# Side-chain preferences of a minibinder against a Sphingomonas RES domain protein

A loop-borne tryptophan is the most distinctive residue of the site considered here, on a RES domain-containing protein from Sphingomonas. Nearby lie an aspartate, a short helix and further loops. The binder is a helical miniprotein of 92 residues.

Target sequence: MRLWRISDWLTLDGVGGLTVGGRWHHAGRPIVYAADSSALALLEVLVHQHRAVRPAPYQLLEVEAPDDLAITDWPAGQDQHDAPFTADWGDAFLRAATTPLARVPSVIAPASWNYLLNPLHPDAARVRIVQAARWPWDARLFGRG

Starting binder: SIRAKLREMAELAREVVAVQLKIKSPEEVADMLRRGIQMLKNKIKELKAEKKAVAGKENAEERQKEIDDDIKLLKLFKEVLKKLLREVEALA

The two are predicted to dock like this:
């Protein structure tokens, strides 16, 4: 399957998760977030941009994850908007290390999915960056404020 | 508290470095730590910009205090990573 990530680094070692927490993890464990589409990857970055600050050009990573990799699904009926609980759940996924991937809902775009990669899982080495390209931000994304 | 949160983050970081050294060279782990330090620098810069951007807005004082606490924590954690980097570099 094909996944999409915006990152300045051409690695999947998840060092960002070690240093900064996110919706699905607390700081201290390596993790990689990837979106099910490049459009979702852009949206996930944009919601954290201040309207008055224009970011530098972004690097889009095209990631290949073999279709036979095991995936832990976010449980139905759990509240994906409950930020402490979502981070605790992601930490439990990383600590358990039963699957290399977890599928979680996007809280920004309905019917859209993000994937959490556990870089410390043995099968994580089968997930690879297949292409990278740097793109300028479209100015219209920052124009009306 | 900031001290309790820093202690937890530092212990996890030290554990991750130990695990990585079992499967990667000291040079590779040092590079990972250097990237982590740069990511902390970038995040601190973003928080400083956010603190400036919220100035004069409603609830600015409360938000600015939260940002200051976050910056303090990240600066301290950056020093933890710098210490780990020096230890790993000594293994090379």
């Amino acid at each position: 399957m094909r996944l999409w990530r915006i990152s300045d680094w051409l690695t999947l070692d998840g060092v960002g998760g070690l240093t900064v927490g996110g919706r699905w993890h607390h700081a201290g464990r390596p993790i990689v977030y990837a979106a099910d589409s490049s459009a979702l990857a852009l949206l996930e970055v944009l919601v954290h941009q201040h309207r008055a600050v224009r970011p530098a050009p972004y690097q889009l990573l095209e990631v290949e994850a073999p279709d036979d990799l095991a995936i832990t699904d976010w449980p139905a009926g759990q509240d994906q908007h409950d930020a402490p609980f979502t981070a605790d759940w992601g930490d439990a996924f990383l600590r358990a290390a039963t699957t290399p991937l977890a599928r979680v809902p996007s809280v920004i775009a309905p019917a859209s999915w993000n994937y959490l990669l556990n870089p410390l899982h043995p099968d994580a080495a089968r997930v690879r960056i297949v292409q990278a390209a740097r793109w300028p931000w479209d100015a219209r994304l920052f124009g009306r404020g | 508290s900031i001290r309790a949160k820093l202690r937890e983050m530092a212990e996890l970081a030290r554990e991750v470095v130990a695990v990585q050294l079992k499967i990667k060279s000291p040079e590779e782990v040092a590079d990972m730590l250097r990237r982590g330090i740069q990511m902390l620098k970038n995040k601190i810069k973003e928080l400083k910009a956010e603190k400036k951007a919220v100035a004069g807005k409603e609830n600015a004082e409360e938000r600015q205090k939260e940002i200051d606490d976050d910056i303090k924590l990240l600066k301290l954690f950056k020093e933890v990573l710098k210490k780990l980097l020096r230890e790993v570099e000594a293994l090379a």

At the outset, binder helix 1 lies against target Leu18, Ala27, Gly28 and Pro30. Helix 2 covers the target from Trp9 to Val20, and helix 3 reaches target Thr19. None of these binders has been made or assayed, so all structures and binding effects are predictions. Each design is compared with the parent sequence, meaning the best one up to that point.

## Val16→Tyr/Met39→Ser

Binder Val16, in helix 1, rests on target Leu18 and Pro30, while Met39, in helix 2, covers target Trp9, Val15 and Gly16. Introduce Val16→Tyr/Met39→Ser and the result is little shift in predicted binding, so the parent sequence stands.

Tyr16 keeps the valine's partners, reaches target Leu120 and hydrogen-bonds to the backbone of target Asp13, whereas Ser39 only grazes target Thr19. A gain at one position may offset a loss at the other.

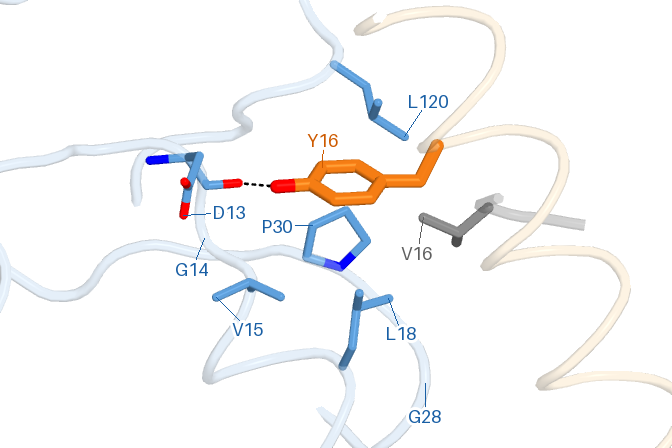
Val16→Tyr, with the old side chain in gray, the new in orange, and target residues including Asp13, Leu18, Pro30 and Leu120 in blue. These views use one predicted model apiece and draw its polar contacts as dashes; the text goes by what most predictions agree on, which may be fewer bonds.

## Arg35→Leu

Binder Arg35, in helix 2, lies against target Trp9 and forms a salt bridge with target Asp13. Consider Arg35→Leu, which is predicted to worsen binding greatly and is not kept.

The binder can no longer be placed reliably on the target. Leucine lacks both the charge and the flat end group of arginine, so it probably serves neither the aspartate nor the indole ring well.

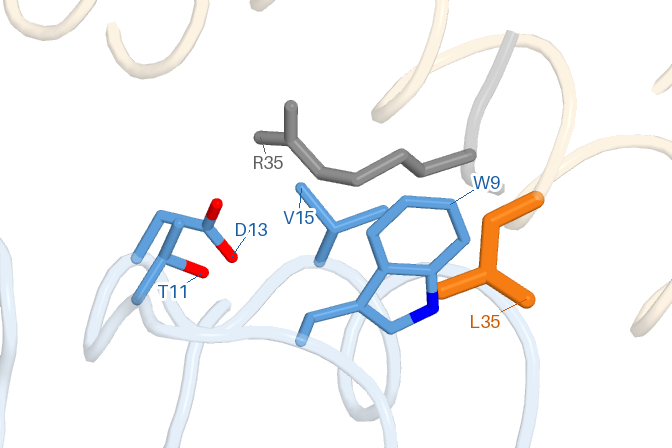
Arg35→Leu beside target Trp9, Thr11, Asp13 and Val15.

## Leu74→Lys

Binder Leu74, in helix 3, makes only glancing contact with target Thr19. Think of Leu74→Lys as an upgrade to predicted binding, and one that enters the parent sequence.

Lys74 just brushes target Thr19 and Ala27, and binder Phe77 leaves that threonine. These contacts do not explain the gain, although lysine may suit a partly exposed rim better than leucine does.

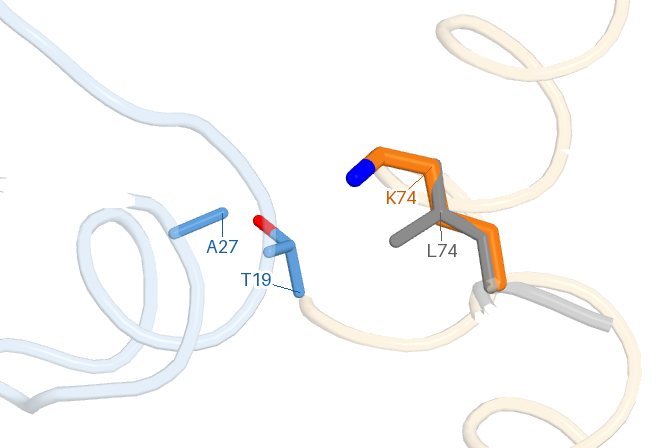
Leu74→Lys near target Thr19 and Ala27, with the old binder laid onto the new pose.

## Glu15→Asn/Val16→Pro

In helix 1, binder Glu15 touches target Leu120 and binder Val16 touches target Pro30. Introduce Glu15→Asn/Val16→Pro and what follows is a steep decline in modelled binding, so both edits are dropped.

No dependable pose emerges. Proline lacks the amide hydrogen needed within a helix and is the likelier cause, but the two effects are not separated.

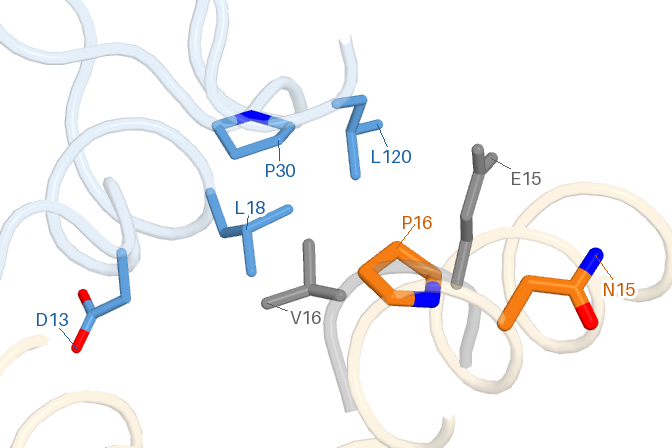
Glu15→Asn/Val16→Pro laid onto the earlier pose, near target Asp13, Leu18, Pro30 and Leu120.

## Glu15→Ile

This design alters only binder Glu15, the neighbour of target Leu120. Consider Glu15→Ile, which is expected to worsen binding and is set aside.

Ile15 finds no consistent partner. Although it is hydrophobic, its short, branched side chain may be unable to reach the leucine.

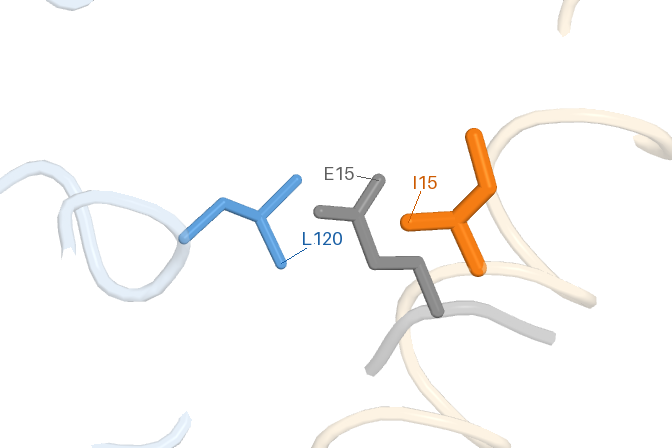
Glu15→Ile with target Leu120.

## Glu8→Leu/Met32→Leu

Binder Glu8, in helix 1, forms a salt bridge with target Arg29, and Met32, in helix 2, lies over target Asp13 and Val15. Think of Glu8→Leu/Met32→Leu as a severe downgrade to predicted binding; neither edit is retained.

The binder adopts a different pose, with Leu8 against target Leu46, Asp138 and Leu141, and Leu32 against target Pro110 and Ala111. Trading a charge pair for hydrophobic surface may make the original placement less specific, though either edit could be responsible.

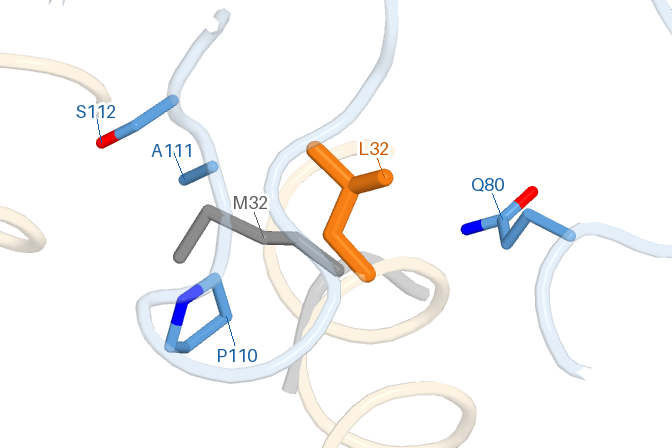
Met32→Leu near target Gln80, Pro110, Ala111 and Ser112, with the old binder laid onto the new pose.

## Met39→Tyr

In the current parent sequence, binder Met39 meets the target's short helix at Gly16 and Thr19. Introduce Met39→Tyr and the outcome is a decline in computed binding, so methionine stays.

Tyr39 contacts target Gly16 and Val20, while binder Met9 gains target Ala27 and binder Phe77 regains target Thr19. Despite these additions, a rigid ring may fit the helical surface less well than a flexible chain.

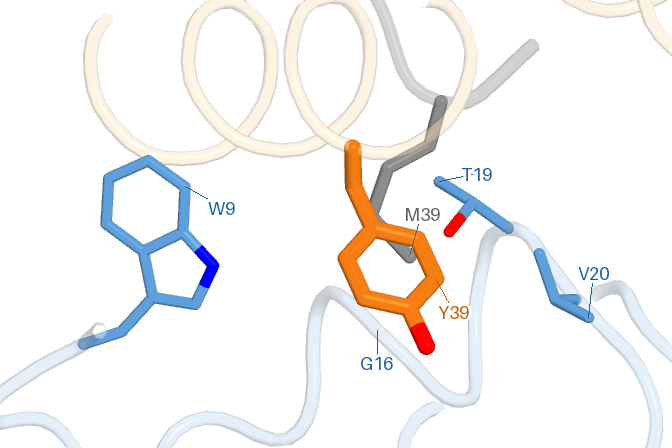
Met39→Tyr among target Trp9, Gly16, Thr19 and Val20.

## Leu40→Thr

Binder Leu40, in helix 2, sits against target Thr19. Consider Leu40→Thr, which is predicted to improve binding greatly and joins Lys74 in the parent sequence.

Thr40 preserves the packing and adds a hydrogen bond to target Thr19, whose backbone now also bonds to binder Lys74. Binder Phe77 returns to the same threonine, Arg35 reaches target Thr11, and Met39 leaves target Gly16. The likely advantage is a smaller side chain that offers the target threonine a polar partner while keeping a methyl group for packing.

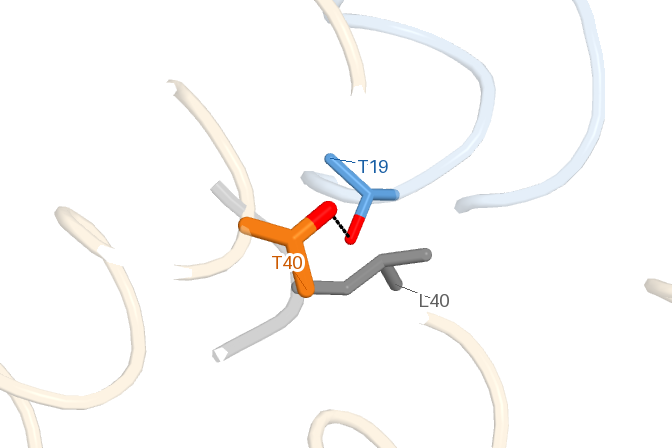
Leu40→Thr beside target Thr19.

## Met39→Leu

Binder Met39 now lies against target Trp9 and Val15. Think of Met39→Leu as a downgrade to expected binding, which leaves the parent sequence unchanged.

Leu39 holds target Trp9 but loses Val15, while binder Val19 picks up target Leu120. Leucine is also hydrophobic, so the difference plausibly lies in methionine's reach and unbranched shape.

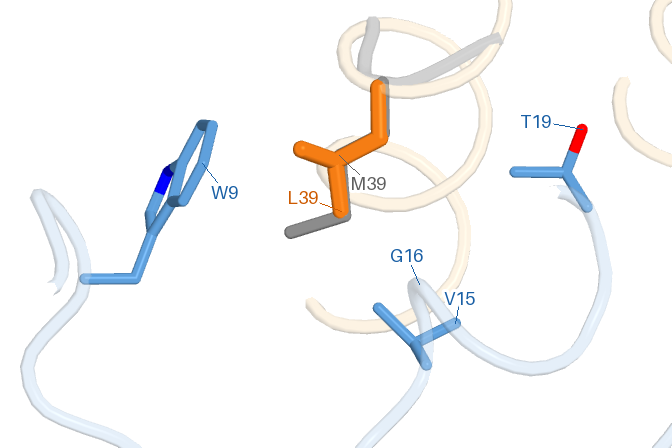
Met39→Leu among target Trp9, Val15, Gly16 and Thr19.

## Arg35→His

Binder Arg35 contacts target Trp9 and Thr11 and pairs with the charge of Asp13. Introduce Arg35→His and the result is a large decline in predicted binding, so the edit is discarded.

His35 touches target Trp9 and Val15 and hydrogen-bonds to Asp13, while binder Met39 moves from target Val15 to Gly16. A small, mostly neutral ring probably provides too little packing to repay the lost salt bridge.

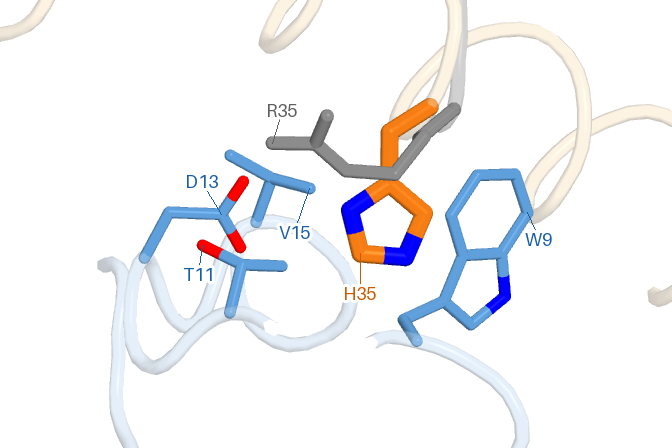
Arg35→His with target Trp9, Thr11, Asp13 and Val15.

## Glu15→Arg/Arg35→Tyr

Binder Glu15 has no stable partner at this stage, while Arg35 still engages target Trp9, Thr11 and Asp13. Consider Glu15→Arg/Arg35→Tyr, which improves modelled binding; both edits are carried forward.

The pose shifts, with Arg15 on target Leu120 and Tyr35 on target Trp9 and Val15. Binder Glu8 gains a salt bridge to target Arg29, Met9 meets target Gly28, and Gln20 meets target Asp13. Meanwhile binder Leu12 releases target Gly28, and Met39 releases target Trp9 and Val15. The shift may seat helix 1 more favorably, but this design alone cannot assign credit to either edit.

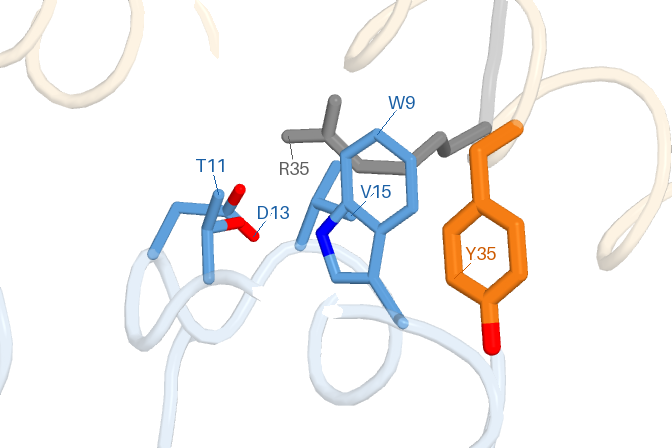
Arg35→Tyr beside target Trp9, Thr11, Asp13 and Val15.

## Tyr35→Arg

Binder Tyr35 rests on target Trp9 and Val15, and this design restores arginine there while keeping Arg15. Think of Tyr35→Arg as a major downgrade to predicted binding, so tyrosine remains.

Arg35 recovers its former contacts, including the salt bridge, and the pose shifts again. Binder Leu12 and Met39 regain their earlier partners, but Glu8, Met9 and Arg15 lose target Arg29, Gly28 and Leu120, respectively. The reversal isolates the value of Tyr35 in this background and suggests that it supports the pose in which those helix 1 contacts form.

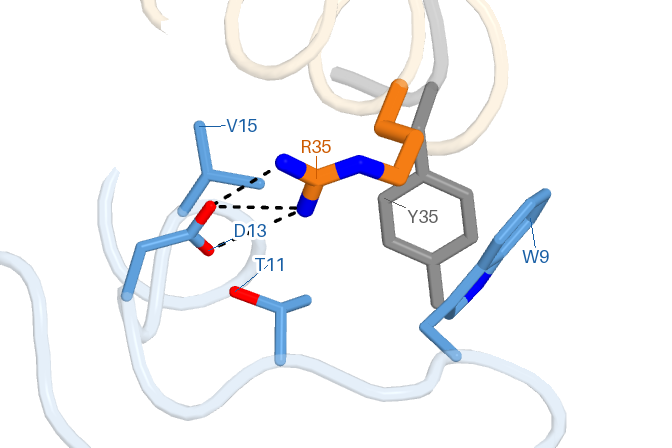
Tyr35→Arg beside target Trp9, Thr11, Asp13 and Val15.

## Leu12→Asn

Binder Leu12, in helix 1, lies along target Arg29 and Pro30. Introduce Leu12→Asn and there is no appreciable shift in computed binding, so the parent sequence keeps leucine.

Asn12 hydrogen-bonds to the backbone of target Gly28, and binder Phe77 gains contact with target Thr19. The target loop appears to accept a polar bond in place of nonpolar packing.

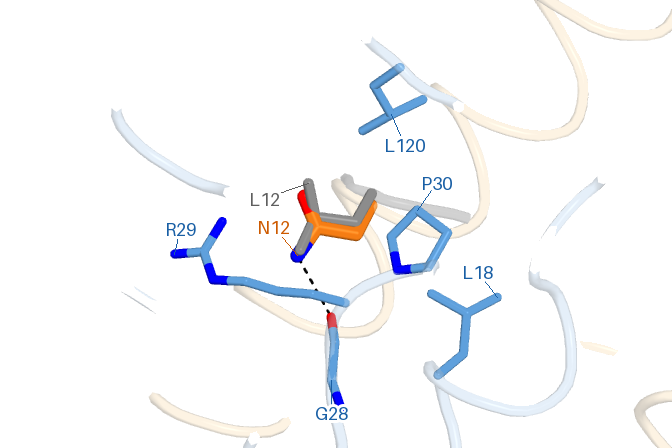
Leu12→Asn with target residues including Gly28, Arg29 and Pro30.

## Arg15→Pro

Binder Arg15 extends from helix 1 to target Leu120. Consider Arg15→Pro, which is expected to worsen binding sharply and is not adopted.

The variant has no well-defined placement. Proline removes the long side chain and probably distorts the helix, in keeping with the earlier design carrying Pro16.

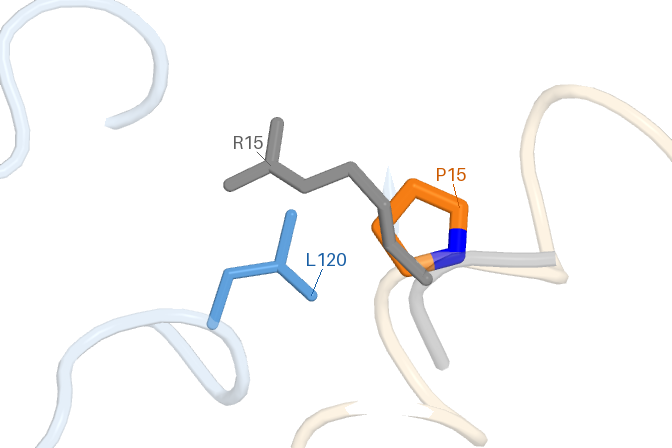
Arg15→Pro with target Leu120.

## Met32→Val

Binder Met32 now touches target Trp9, Asp13 and Val15. Think of Met32→Val as a roughly neutral edit for predicted binding; it is not carried forward.

Val32 keeps the same partners, which suggests that a compact nonpolar group suffices here.

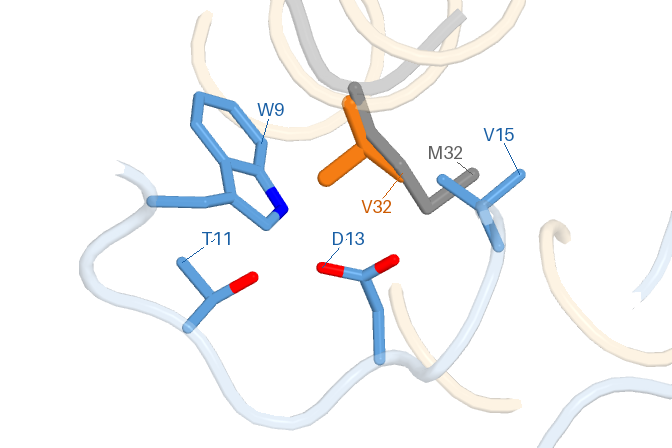
Met32→Val among target Trp9, Thr11, Asp13 and Val15.

## Arg15→Trp

The edit again falls on binder Arg15, which leans on target Leu120. Introduce Arg15→Trp and what follows is a large decline in modelled binding, so arginine is retained.

Trp15 still touches the leucine, and binder Val16 and Phe77 gain target Leu18 and Thr19, respectively. However, binder Glu8 loses its salt bridge to target Arg29, Gln20 leaves target Asp13, and Met32 leaves target Trp9. The bulky ring seems to be accommodated at the expense of contacts elsewhere.

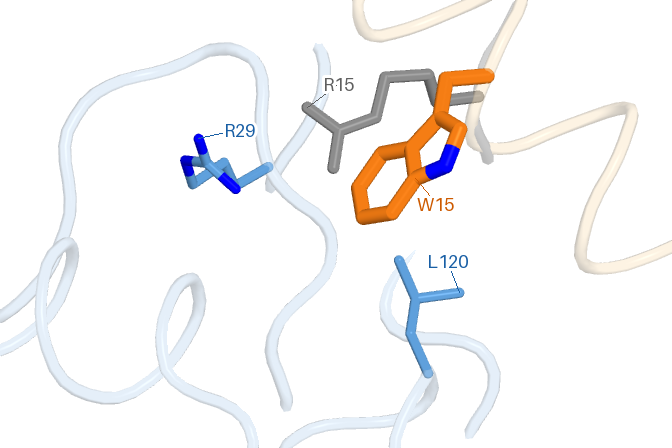
Arg15→Trp near target Arg29 and Leu120, with the old binder laid onto the new pose.

## Lys74→Asn

Binder Lys74 rests against target Thr19. Consider Lys74→Asn, which tends to leave predicted binding alone and does not displace the parent sequence.

Asn74 only skims target Thr19. Binder Thr40 exchanges its hydrogen bond to that residue for packing, and Phe77 also makes contact with it. Position 74 may therefore need polarity more than charge, and the Thr40 bond appears replaceable.

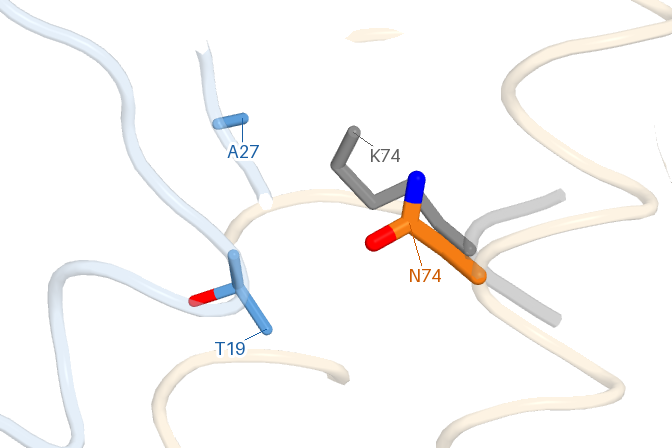
Lys74→Asn near target Thr19 and Ala27.

## Met32→Tyr

Binder Met32 occupies the patch formed by target Trp9, Asp13 and Val15. Think of Met32→Tyr as a severe downgrade to computed binding, and the edit is left out.

No reliable pose is obtained, so contacts offer no explanation. A space that accepts methionine or valine may simply be too tight for an aromatic ring.

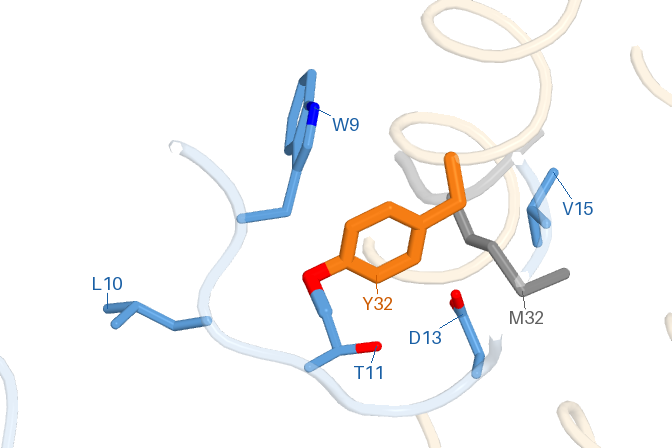
Met32→Tyr with target Trp9, Leu10, Thr11, Asp13 and Val15.

## Glu15→Arg/Arg35→Tyr/Leu40→Thr/Leu74→Lys

The best design overall combines these four edits. It has a well-defined modelled interface and is predicted to bind far better than the starting binder.

Final sequence: SIRAKLREMAELARRVVAVQLKIKSPEEVADMLRYGIQMTKNKIKELKAEKKAVAGKENAEERQKEIDDDIKLKKLFKEVLKKLLREVEALA

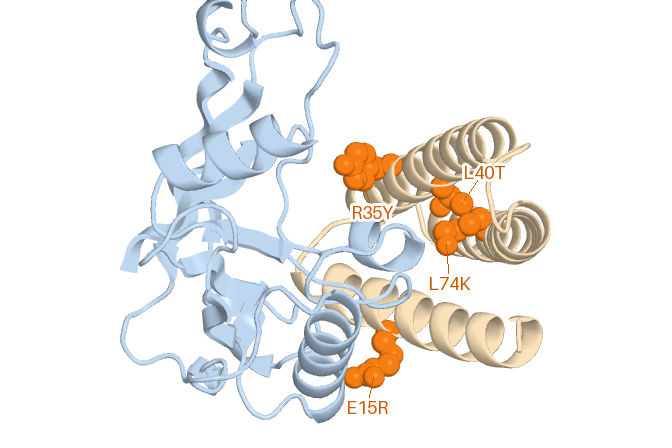
The final complex, with the target in pale blue, the binder in pale orange, and side chains that differ from the start as orange spheres.

On binder helix 2, the predictions favor tyrosine at position 35, against target Trp9 and Val15, at least when Arg15 accompanies it. They also favor a small, polar threonine at 40, facing target Thr19. Position 39 prefers flexible methionine to leucine or tyrosine, while 32 accepts methionine or valine. On helix 3, position 74 suits a polar residue such as lysine or asparagine.

On binder helix 1, the favored arrangement has a long, flexible arginine at 15 reaching target Leu120, and glutamate at 8 paired with target Arg29. Position 12 can meet the target's Gly28 to Pro30 loop with either leucine or asparagine. The predictions argue against proline within this helix, isoleucine or tryptophan at 15, tyrosine at 32, leucine or histidine at 35, and leucines at 8 and 32 together.